The target is glutathione S-transferase.

Target sequence: MKLIGSAASPYVRKVRVVMAEKRLDYQFVFEDVWSDDTTISSANPLGKVPCLIMDGSEAMFDSRVIVEYLDTMSPVGKLIPQQSRERAEVKTWEALADGVMDAGVLWRLEVTWPKRGEGERSQAWVDRQRAKVLAGIAAMSKGLGDKPFCSGIHLSLSDIAVGCALGWITYRFPEIDWRAEHANLAKLYDKLMLRPSFADTQP

Starting nanobody, numbered sequentially along the chain: QWQLVESGGGLVQAGGSLRLSCTASGFTFRIRAAGWYRQTAGNEREWVAFINDDGDTDYADSVKGRFTISRDNAKNTVYLQMNSLKPEDTAVYYCAAILKGLPQLSWGQGTPVTVSS

Structure prediction before any mutation:
Amino acid sequence: MKLIGSAASPYVRKVRVVMAEKRLDYQFVFEDVWSDDTTISSANPLGKVPCLIMDGSEAMFDSRVIVEYLDTMSPVGKLIPQQSRERAEVKTWEALADGVMDAGVLWRLEVTWPKRGEGERSQAWVDRQRAKVLAGIAAMSKGLGDKPFCSGIHLSLSDIAVGCALGWITYRFPEIDWRAEHANLAKLYDKLMLRPSFADTQP
Amino acid sequence: QWQLVESGGGLVQAGGSLRLSCTASGFTFRIRAAGWYRQTAGNEREWVAFINDDGDTDYADSVKGRFTISRDNAKNTVYLQMNSLKPEDTAVYYCAAILKGLPQLSWGQGTPVTVSS
């Protein structure tokens, strides 16, 4: 299997963490989708990473589809429960974390995308995306509460998605001091960083 | 270069106690978070205990109430006090740590603990 991605993408990190936790072998293929000579559209018509190339050359995307597939490939460290309510809870945690990452990407592109001309940047849009990021992190904190992991006593995809979101917000928006505001999330993130899967995939 | 050095392992009778130490040497940075893991033959490493730079702790259910993790920041050392030891606690114990300013996970070489009946 080949994983097309970038080290800075939190969505790519989510896949890489799942690969490591499941002890799956893969080749990481770097792609800069913002480069004029990117070939990503030949694998993913939406021009995005991550993209998984399976052994039959079939392409799979996005990160949510990829991690669900990867969890079925090995009995090692089941990350997504089979029971319908527990599965929906874990997938809802992933949606929350992905939504924080999505809002952060929209925020960053509004500020940094070079093809926005003078006066074409909306502070109101930036403020809306920032508010989503902060509300999403607060919801992560409230949902975690005093539990050792997001969905209970064991690591799941919920924790992996939350960890990728928090790590990326730290990387791209260091002015957001979520550690100081949410001590329980800081504790969770420090636990995740003691795992090779997280330590070796930092942006 | 830097390393983590465990010590304090050995042979002990069931019901006894041991204190493991893990010291970060050759480092100019303080420990942000540390944990203890253990491994029996033919099995994967099992998480045992966690501590961060705020002093928050967490434990695996199998050791809760018997083991205590602590730290001495001046010595850059993490301890695992193991009380009421059982034969099931027999393993090689590994320290792992993340340092402030160094994003890499570091492992110790392991210290064997044997609990006899």

All structures and binding effects described here are computed predictions, and none has been measured in an experiment.

## Variant 1: D58G

Asp58, in the binder's CDR2 loop, forms a salt bridge with target Lys187's neighbor on the same helical face, Lys191. What happens when D58G removes its side chain?

Result: Predicted binding is greatly reduced, and the binder cannot be placed reliably on the target. Losing the charge pair is a likely cause, perhaps along with glycine's added flexibility. The starting design remains the running best.

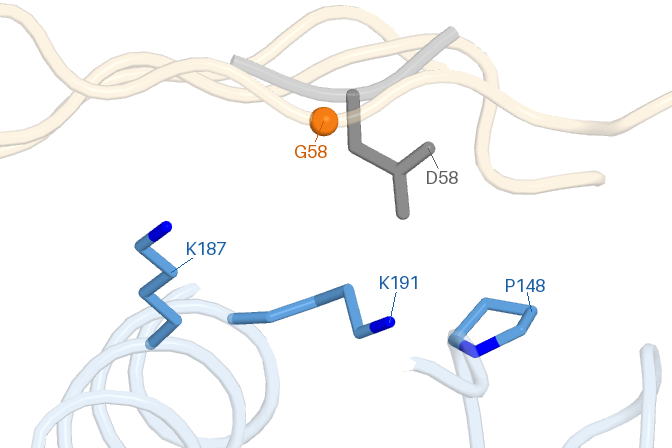
D58G is shown with the old side chain in gray, the new residue in orange, and target Pro148, Lys187 and Lys191 in blue. Throughout, dashed lines are the polar contacts of just the one model drawn; the text counts only contacts that most of the models share.

## Variant 2: D58E

D58E keeps the negative charge and lengthens the side chain by one carbon. Can glutamate stand in for Asp58 opposite target Lys191?

Result: This variant scores below the starting design and is set aside. Its bound structure is uncertain, but charge alone appears insufficient, and the extra length may fit poorly in the loop as it stands.

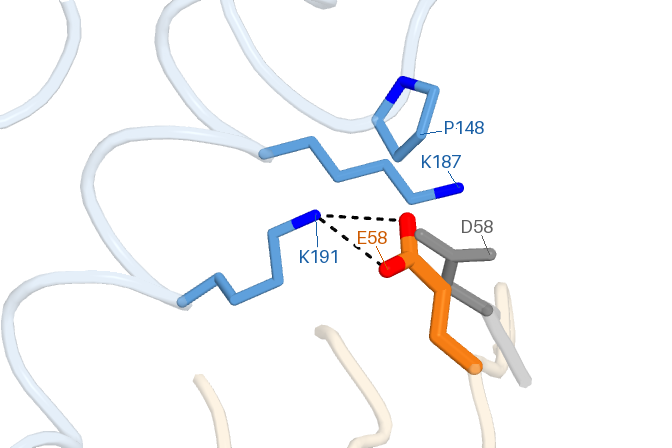
D58E is shown with target Pro148, Lys187 and Lys191.

## Variant 3: P103N

Pro103, in the binder's CDR3, has a backbone hydrogen bond with target Gln202. What does P103N do by replacing its rigid ring with asparagine?

Result: Predicted affinity increases sharply, and P103N is carried forward in the new running best. Asn103 makes the same hydrogen bond, so the contacts do not explain the gain. Without proline's constraint, the loop may settle more comfortably.

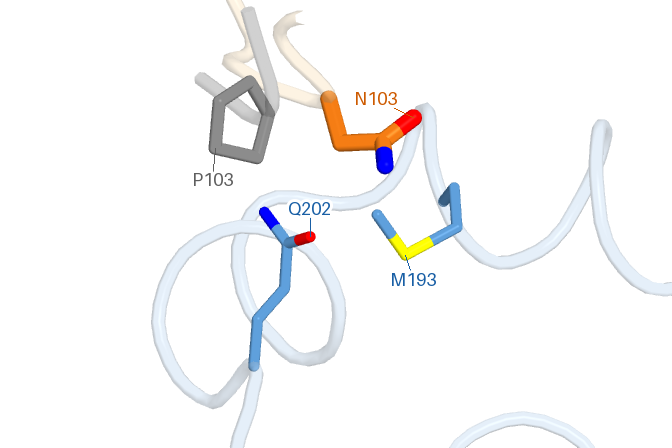
P103N is shown with target Met193 and Gln202.

## Variant 4: D56S+K100R

Binder Asp56, in CDR2, rests against target Lys187, while Lys100 in CDR3 has no lasting contact with the target. How does D56S+K100R fare?

Result: The predicted effect is strongly negative, and the pair is dropped. No dependable model of the complex emerges. Removing an acid beside a lysine could be costly, but this variant cannot separate the two substitutions.

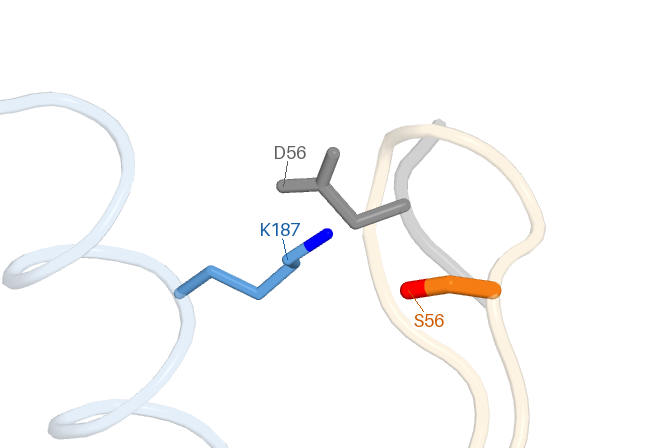
D56S is shown with target Lys187.

## Variant 5: F50G+A97P

The ring of binder Phe50, in CDR2, lies against target Lys187, Asp190, Lys191 and Leu194. Ala97 in CDR3 only grazes Leu194. What follows from F50G+A97P?

Result: The variant scores far below the running best, with no clear bound arrangement. Glycine removes a broad packing surface, and proline could distort the base of CDR3. Either or both may be responsible.

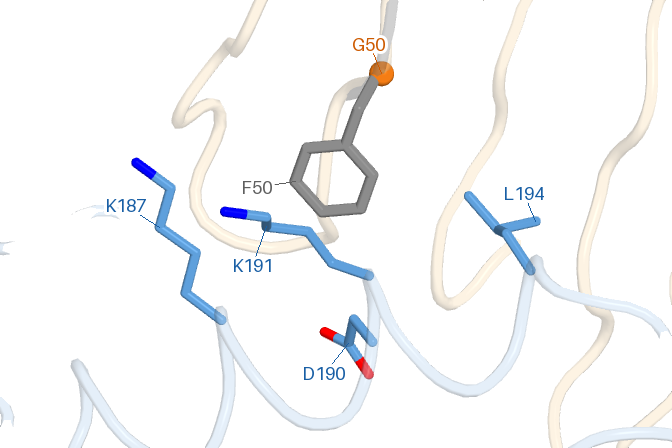
F50G is shown with target Lys187, Asp190, Lys191 and Leu194, with the variant laid onto the earlier design's pose.

## Variant 6: D56S

D56S puts a small, neutral serine where binder Asp56 meets target Lys187. What does it do with binder Lys100 left alone?

Result: Predicted affinity decreases steeply, and the binder's placement is again uncertain. D56S is therefore enough to cause a large loss in this background, possibly because it leaves less negative charge facing the target's lysines.

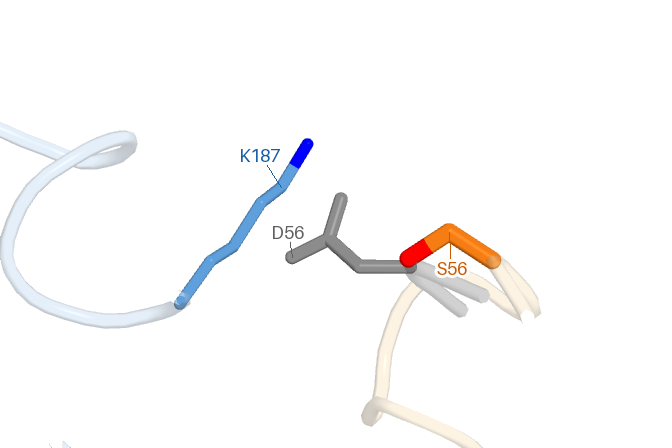
D56S is shown beside target Lys187.

## Variant 7: D54A

Binder Asp54 sits in an acidic stretch of CDR2 and has no persistent partner on the target. Does trimming it with D54A matter?

Result: Predicted binding is improved, and D54A joins P103N in the running best. Ala54 also makes no lasting contact, while binder Asp53 now lies near the like-charged target Asp190, which hardly explains a gain. One possibility is that fewer crowded acids make the loop more stable.

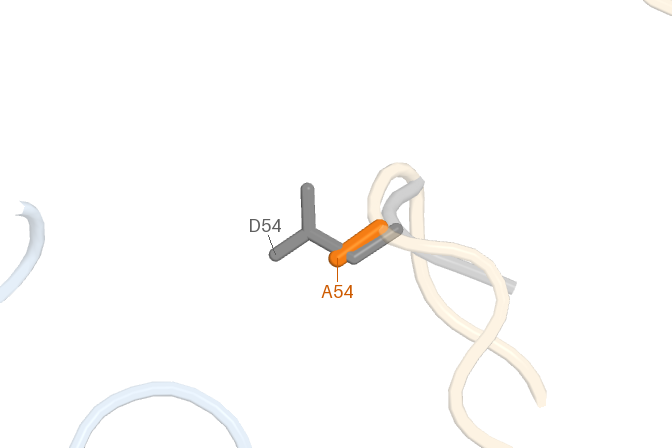
D54A is shown with no target residue close enough to be drawn.

## Variant 8: A33V+G35S

In the binder's CDR1, Ala33 sits against target Asp190 and Leu194, and Gly35 just brushes Leu194. What happens when A33V+G35S enlarges both?

Result: The pair scores below the running best. Val33 keeps alanine's contacts, Ser35 packs against Leu194, and new salt bridges link binder Arg32 to target Asp190 and binder Asp58 to target Lys187. However, binder Asn52 loses its hydrogen bond and packing with Asp190, and Arg32 no longer rests on target Arg179. The added bulk may shift the interface at a net cost.

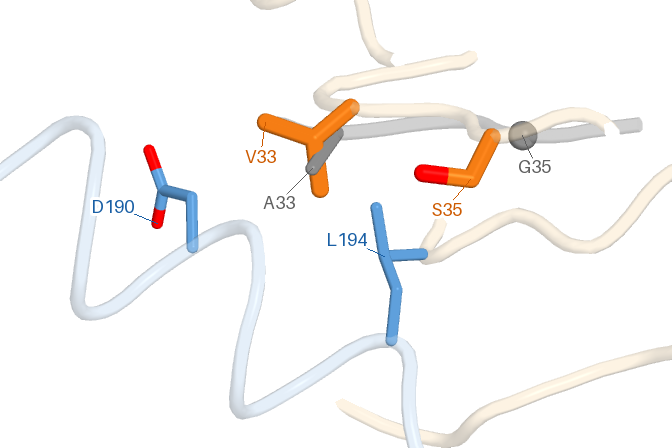
A33V+G35S is shown with target Asp190 and Leu194.

## Variant 9: F50Y+A97V

F50Y+A97V adds a hydroxyl to the binder ring that covers target Lys187, Asp190, Lys191 and Leu194, and enlarges the alanine at the edge of Leu194. How does the interface respond?

Result: Predicted binding is sharply reduced, and the complex cannot be modelled with confidence. A buried hydroxyl or a crowded valine could be at fault, though neither is tested alone.

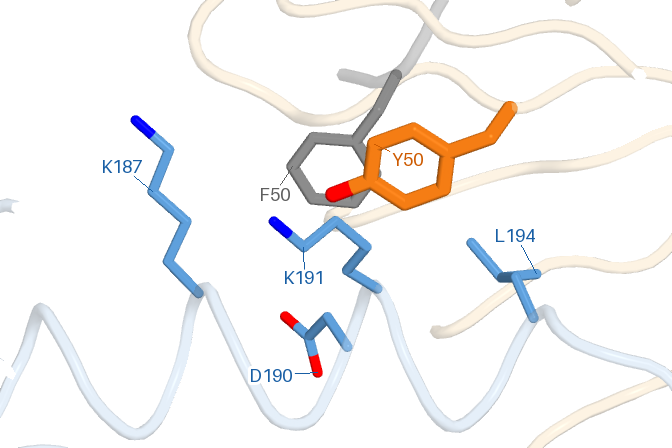
F50Y is shown with target Lys187, Asp190, Lys191 and Leu194.

## Variant 10: D56S+D58E

Binder Asp56 touches target Lys187, and binder Asp58 pairs with target Lys191. What does D56S+D58E do in a design that now carries P103N and D54A?

Result: The predicted effect is positive, and both substitutions enter the running best. Ser56 still touches Lys187, while Glu58 packs against that lysine and forms salt bridges with both it and Lys191. Binder Asp53 gains a salt bridge with target Arg179. Meanwhile, binder Tyr37 loses a hydrogen bond to the backbone of target Leu194, and binder Glu44 stops packing against target Arg23.

Each substitution scores below the running best when tried alone. Serine may leave room for the longer glutamate to serve both lysines without a competing acid nearby. The background has also changed, so D54A or P103N could contribute.

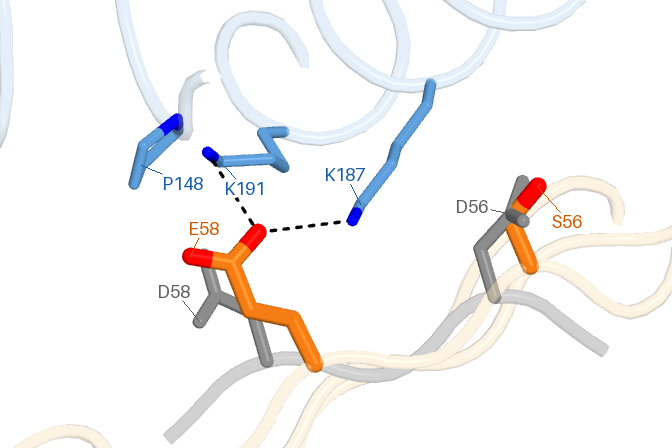
D56S+D58E is shown with target Pro148, Lys187 and Lys191.

## Variant 11: A33I

In the running best, binder Ala33 contacts target Asp190. What comes of A33I, which supplies a larger, branched hydrophobic side chain?

Result: Predicted affinity decreases, so alanine stays. Ile33 reaches target Met193 as well as Asp190, and binder Tyr37 regains its bond to target Leu194. But binder Arg32 trades its packing on target Arg179 and Asp190 for a salt bridge with Asp190, and binder Phe50 loses contact with target Lys187. As in the valine-containing variant, extra bulk seems to displace useful neighbors.

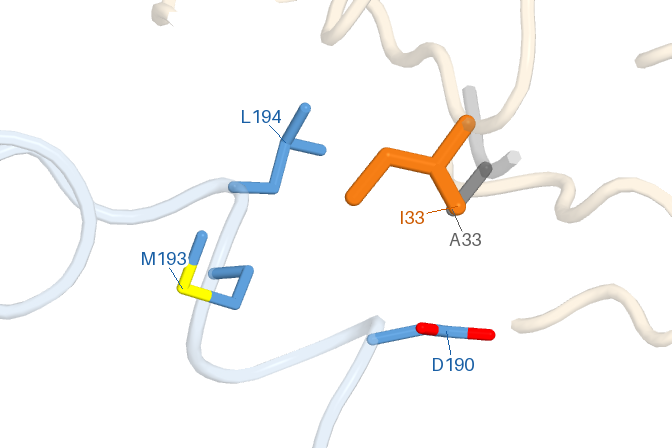
A33I is shown with target Asp190, Met193 and Leu194.

## Variant 12: A34L+N52R

Binder Asn52 packs against target Asp190 and hydrogen-bonds to it, while Ala34 in CDR1 makes only glancing contact with target Leu194. How does A34L+N52R compare?

Result: It scores far below the running best and yields no trustworthy bound structure. Arginine could in principle pair with Asp190, but it may be too long for this spot. Leucine could also disturb the binder's own packing.

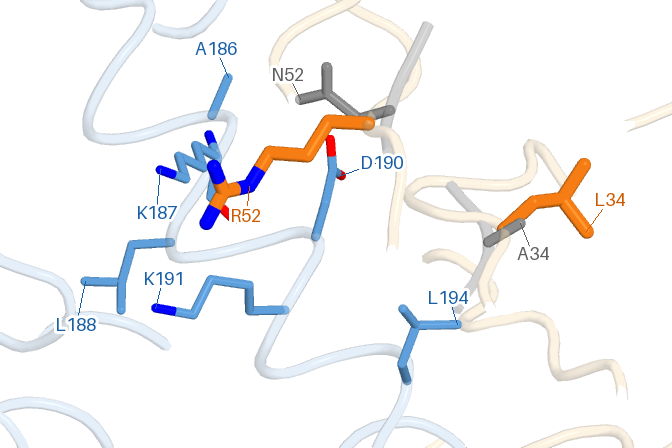
A34L+N52R is laid onto the earlier design's pose, with nearby target residues including Lys187, Asp190, Lys191 and Leu194.

## Variant 13: R32F

Arg32, in the binder's CDR1, lies against target Arg179 and Asp190, which puts two positive charges close together. What is the effect of the neutral ring introduced by R32F?

Result: Predicted binding is greatly reduced. Phe32 touches Asp190 but not Arg179. Binder Asp53 loses its salt bridge with Arg179 and binder Phe50 leaves target Lys187, although framework contacts from Tyr37 and Glu44 return. Arginine's reach and its charge near Asp190 probably outweigh the repulsion.

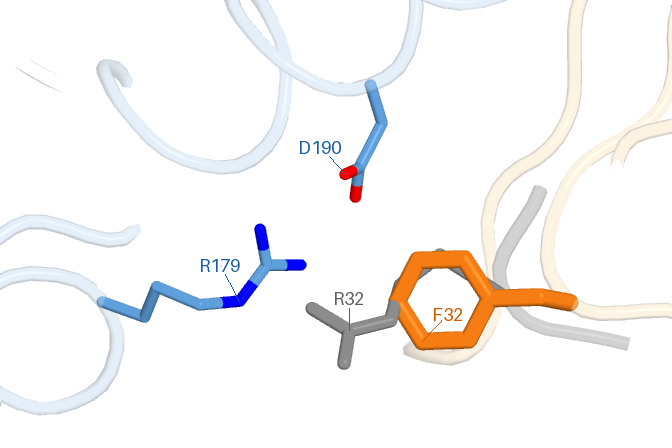
R32F is shown with target Arg179 and Asp190.

## Variant 14: F50W

Binder Phe50 spans target Lys187, Asp190, Lys191 and Leu194. What happens when F50W, on its own, offers them a larger aromatic surface?

Result: The predicted effect is large and negative, leaving the binder without a well-defined position. The space against this helix may suit a single ring and be too tight for tryptophan.

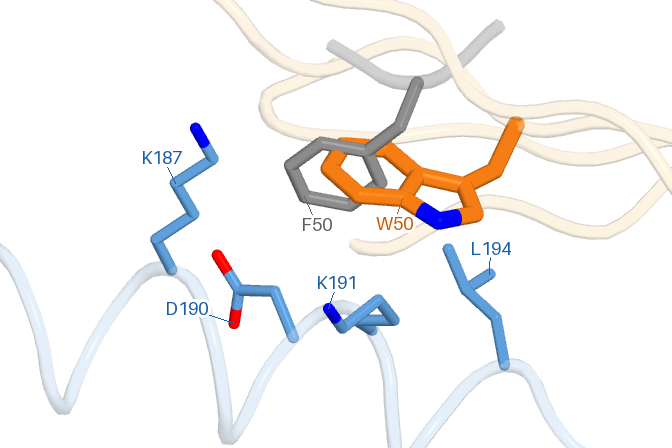
F50W is shown with target Lys187, Asp190, Lys191 and Leu194.

## Variant 15: L105G

Leu105, in the binder's CDR3, nestles against target Leu194, Pro196 and Ala199. What does L105G do by deleting that side chain?

Result: Predicted affinity decreases markedly. Gly105 only skims target Met193, Ala199 and Gln202. Some contacts appear elsewhere, but binder Glu44 loses its salt bridge with target Arg23, and binder Asn52 lets go of target Asp190. Leucine probably anchors the loop on this nonpolar patch and helps align the rest of the interface.

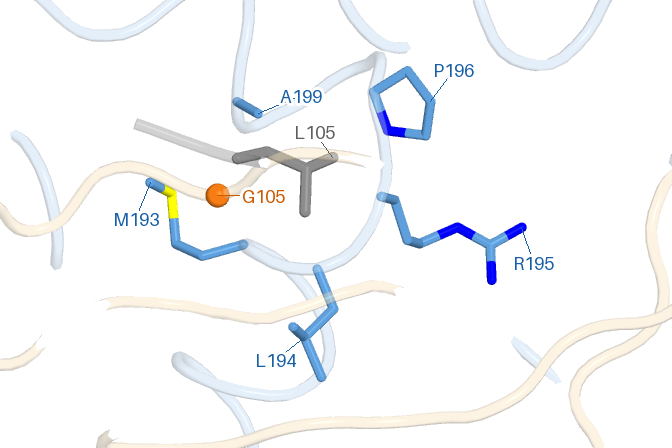
L105G is shown with target Met193, Leu194, Arg195, Pro196 and Ala199.

## Variant 16: L105Y

L105Y places an aromatic ring where binder Leu105 meets target Leu194, Pro196 and Ala199. How does the patch take a larger residue?

Result: The variant scores far below the running best, and leucine is kept. Tyr105 still meets Pro196 and Ala199 but misses Leu194, and the salt bridge between binder Asp53 and target Arg179 disappears. A flat ring with a polar tip seems a poorer match than branched leucine.

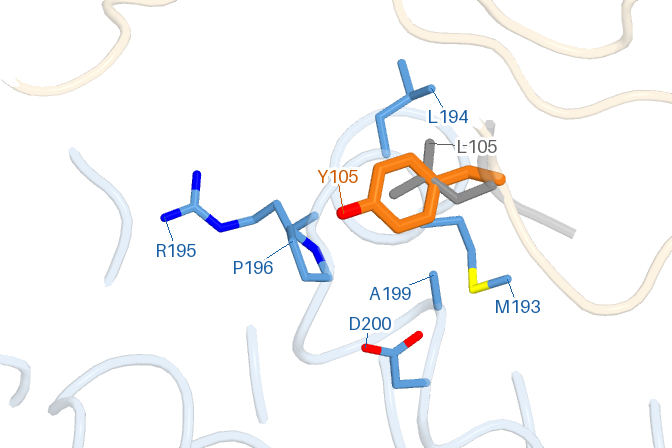
L105Y is shown with nearby target residues including Leu194, Pro196, Ala199 and Asp200.

## What the target wants

The best design overall carries D54A+D56S+D58E+P103N. Its predicted binding is greatly improved over the start, and its interface is modelled with confidence.

Final sequence: QWQLVESGGGLVQAGGSLRLSCTASGFTFRIRAAGWYRQTAGNEREWVAFINDAGSTEYADSVKGRFTISRDNAKNTVYLQMNSLKPEDTAVYYCAAILKGLNQLSWGQGTPVTVSS

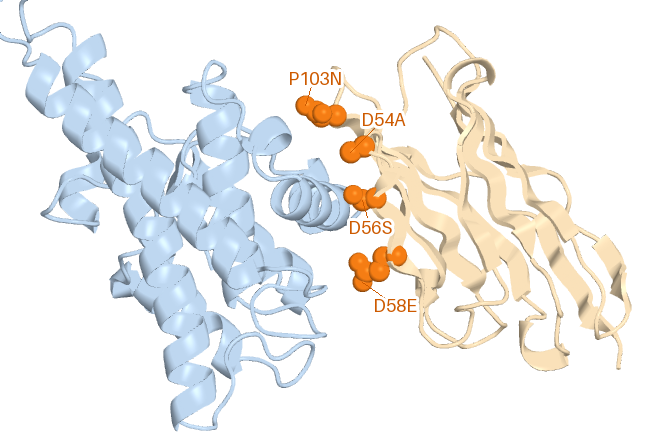
The final complex is shown with the target in pale blue, the binder in pale orange, and side chains that differ from the start as orange spheres.

The predictions favor closely fitted hydrophobic side chains at two binder positions: phenylalanine at 50, against the target helix from Lys187 to Leu194, and leucine at 105, against target Leu194, Pro196 and Ala199.

Around these, they favor well-placed polar groups. Binder Glu58 bridges target Lys187 and Lys191 when accompanied by Ser56. Binder Asn52 hydrogen-bonds to target Asp190, binder Asp53 pairs with target Arg179, and binder Arg32 lies against both of those target residues. Alanine at binder position 54 and asparagine at 103 are also preferred, perhaps through their effects on loop shape.

The predictions argue against enlarging binder Ala33, making Arg32 aromatic, swapping Phe50 for tryptophan, or changing Leu105 to glycine or tyrosine. They also suggest judging positions 56 and 58 together, since D56S and D58E improve predicted binding only in the variant that combines them.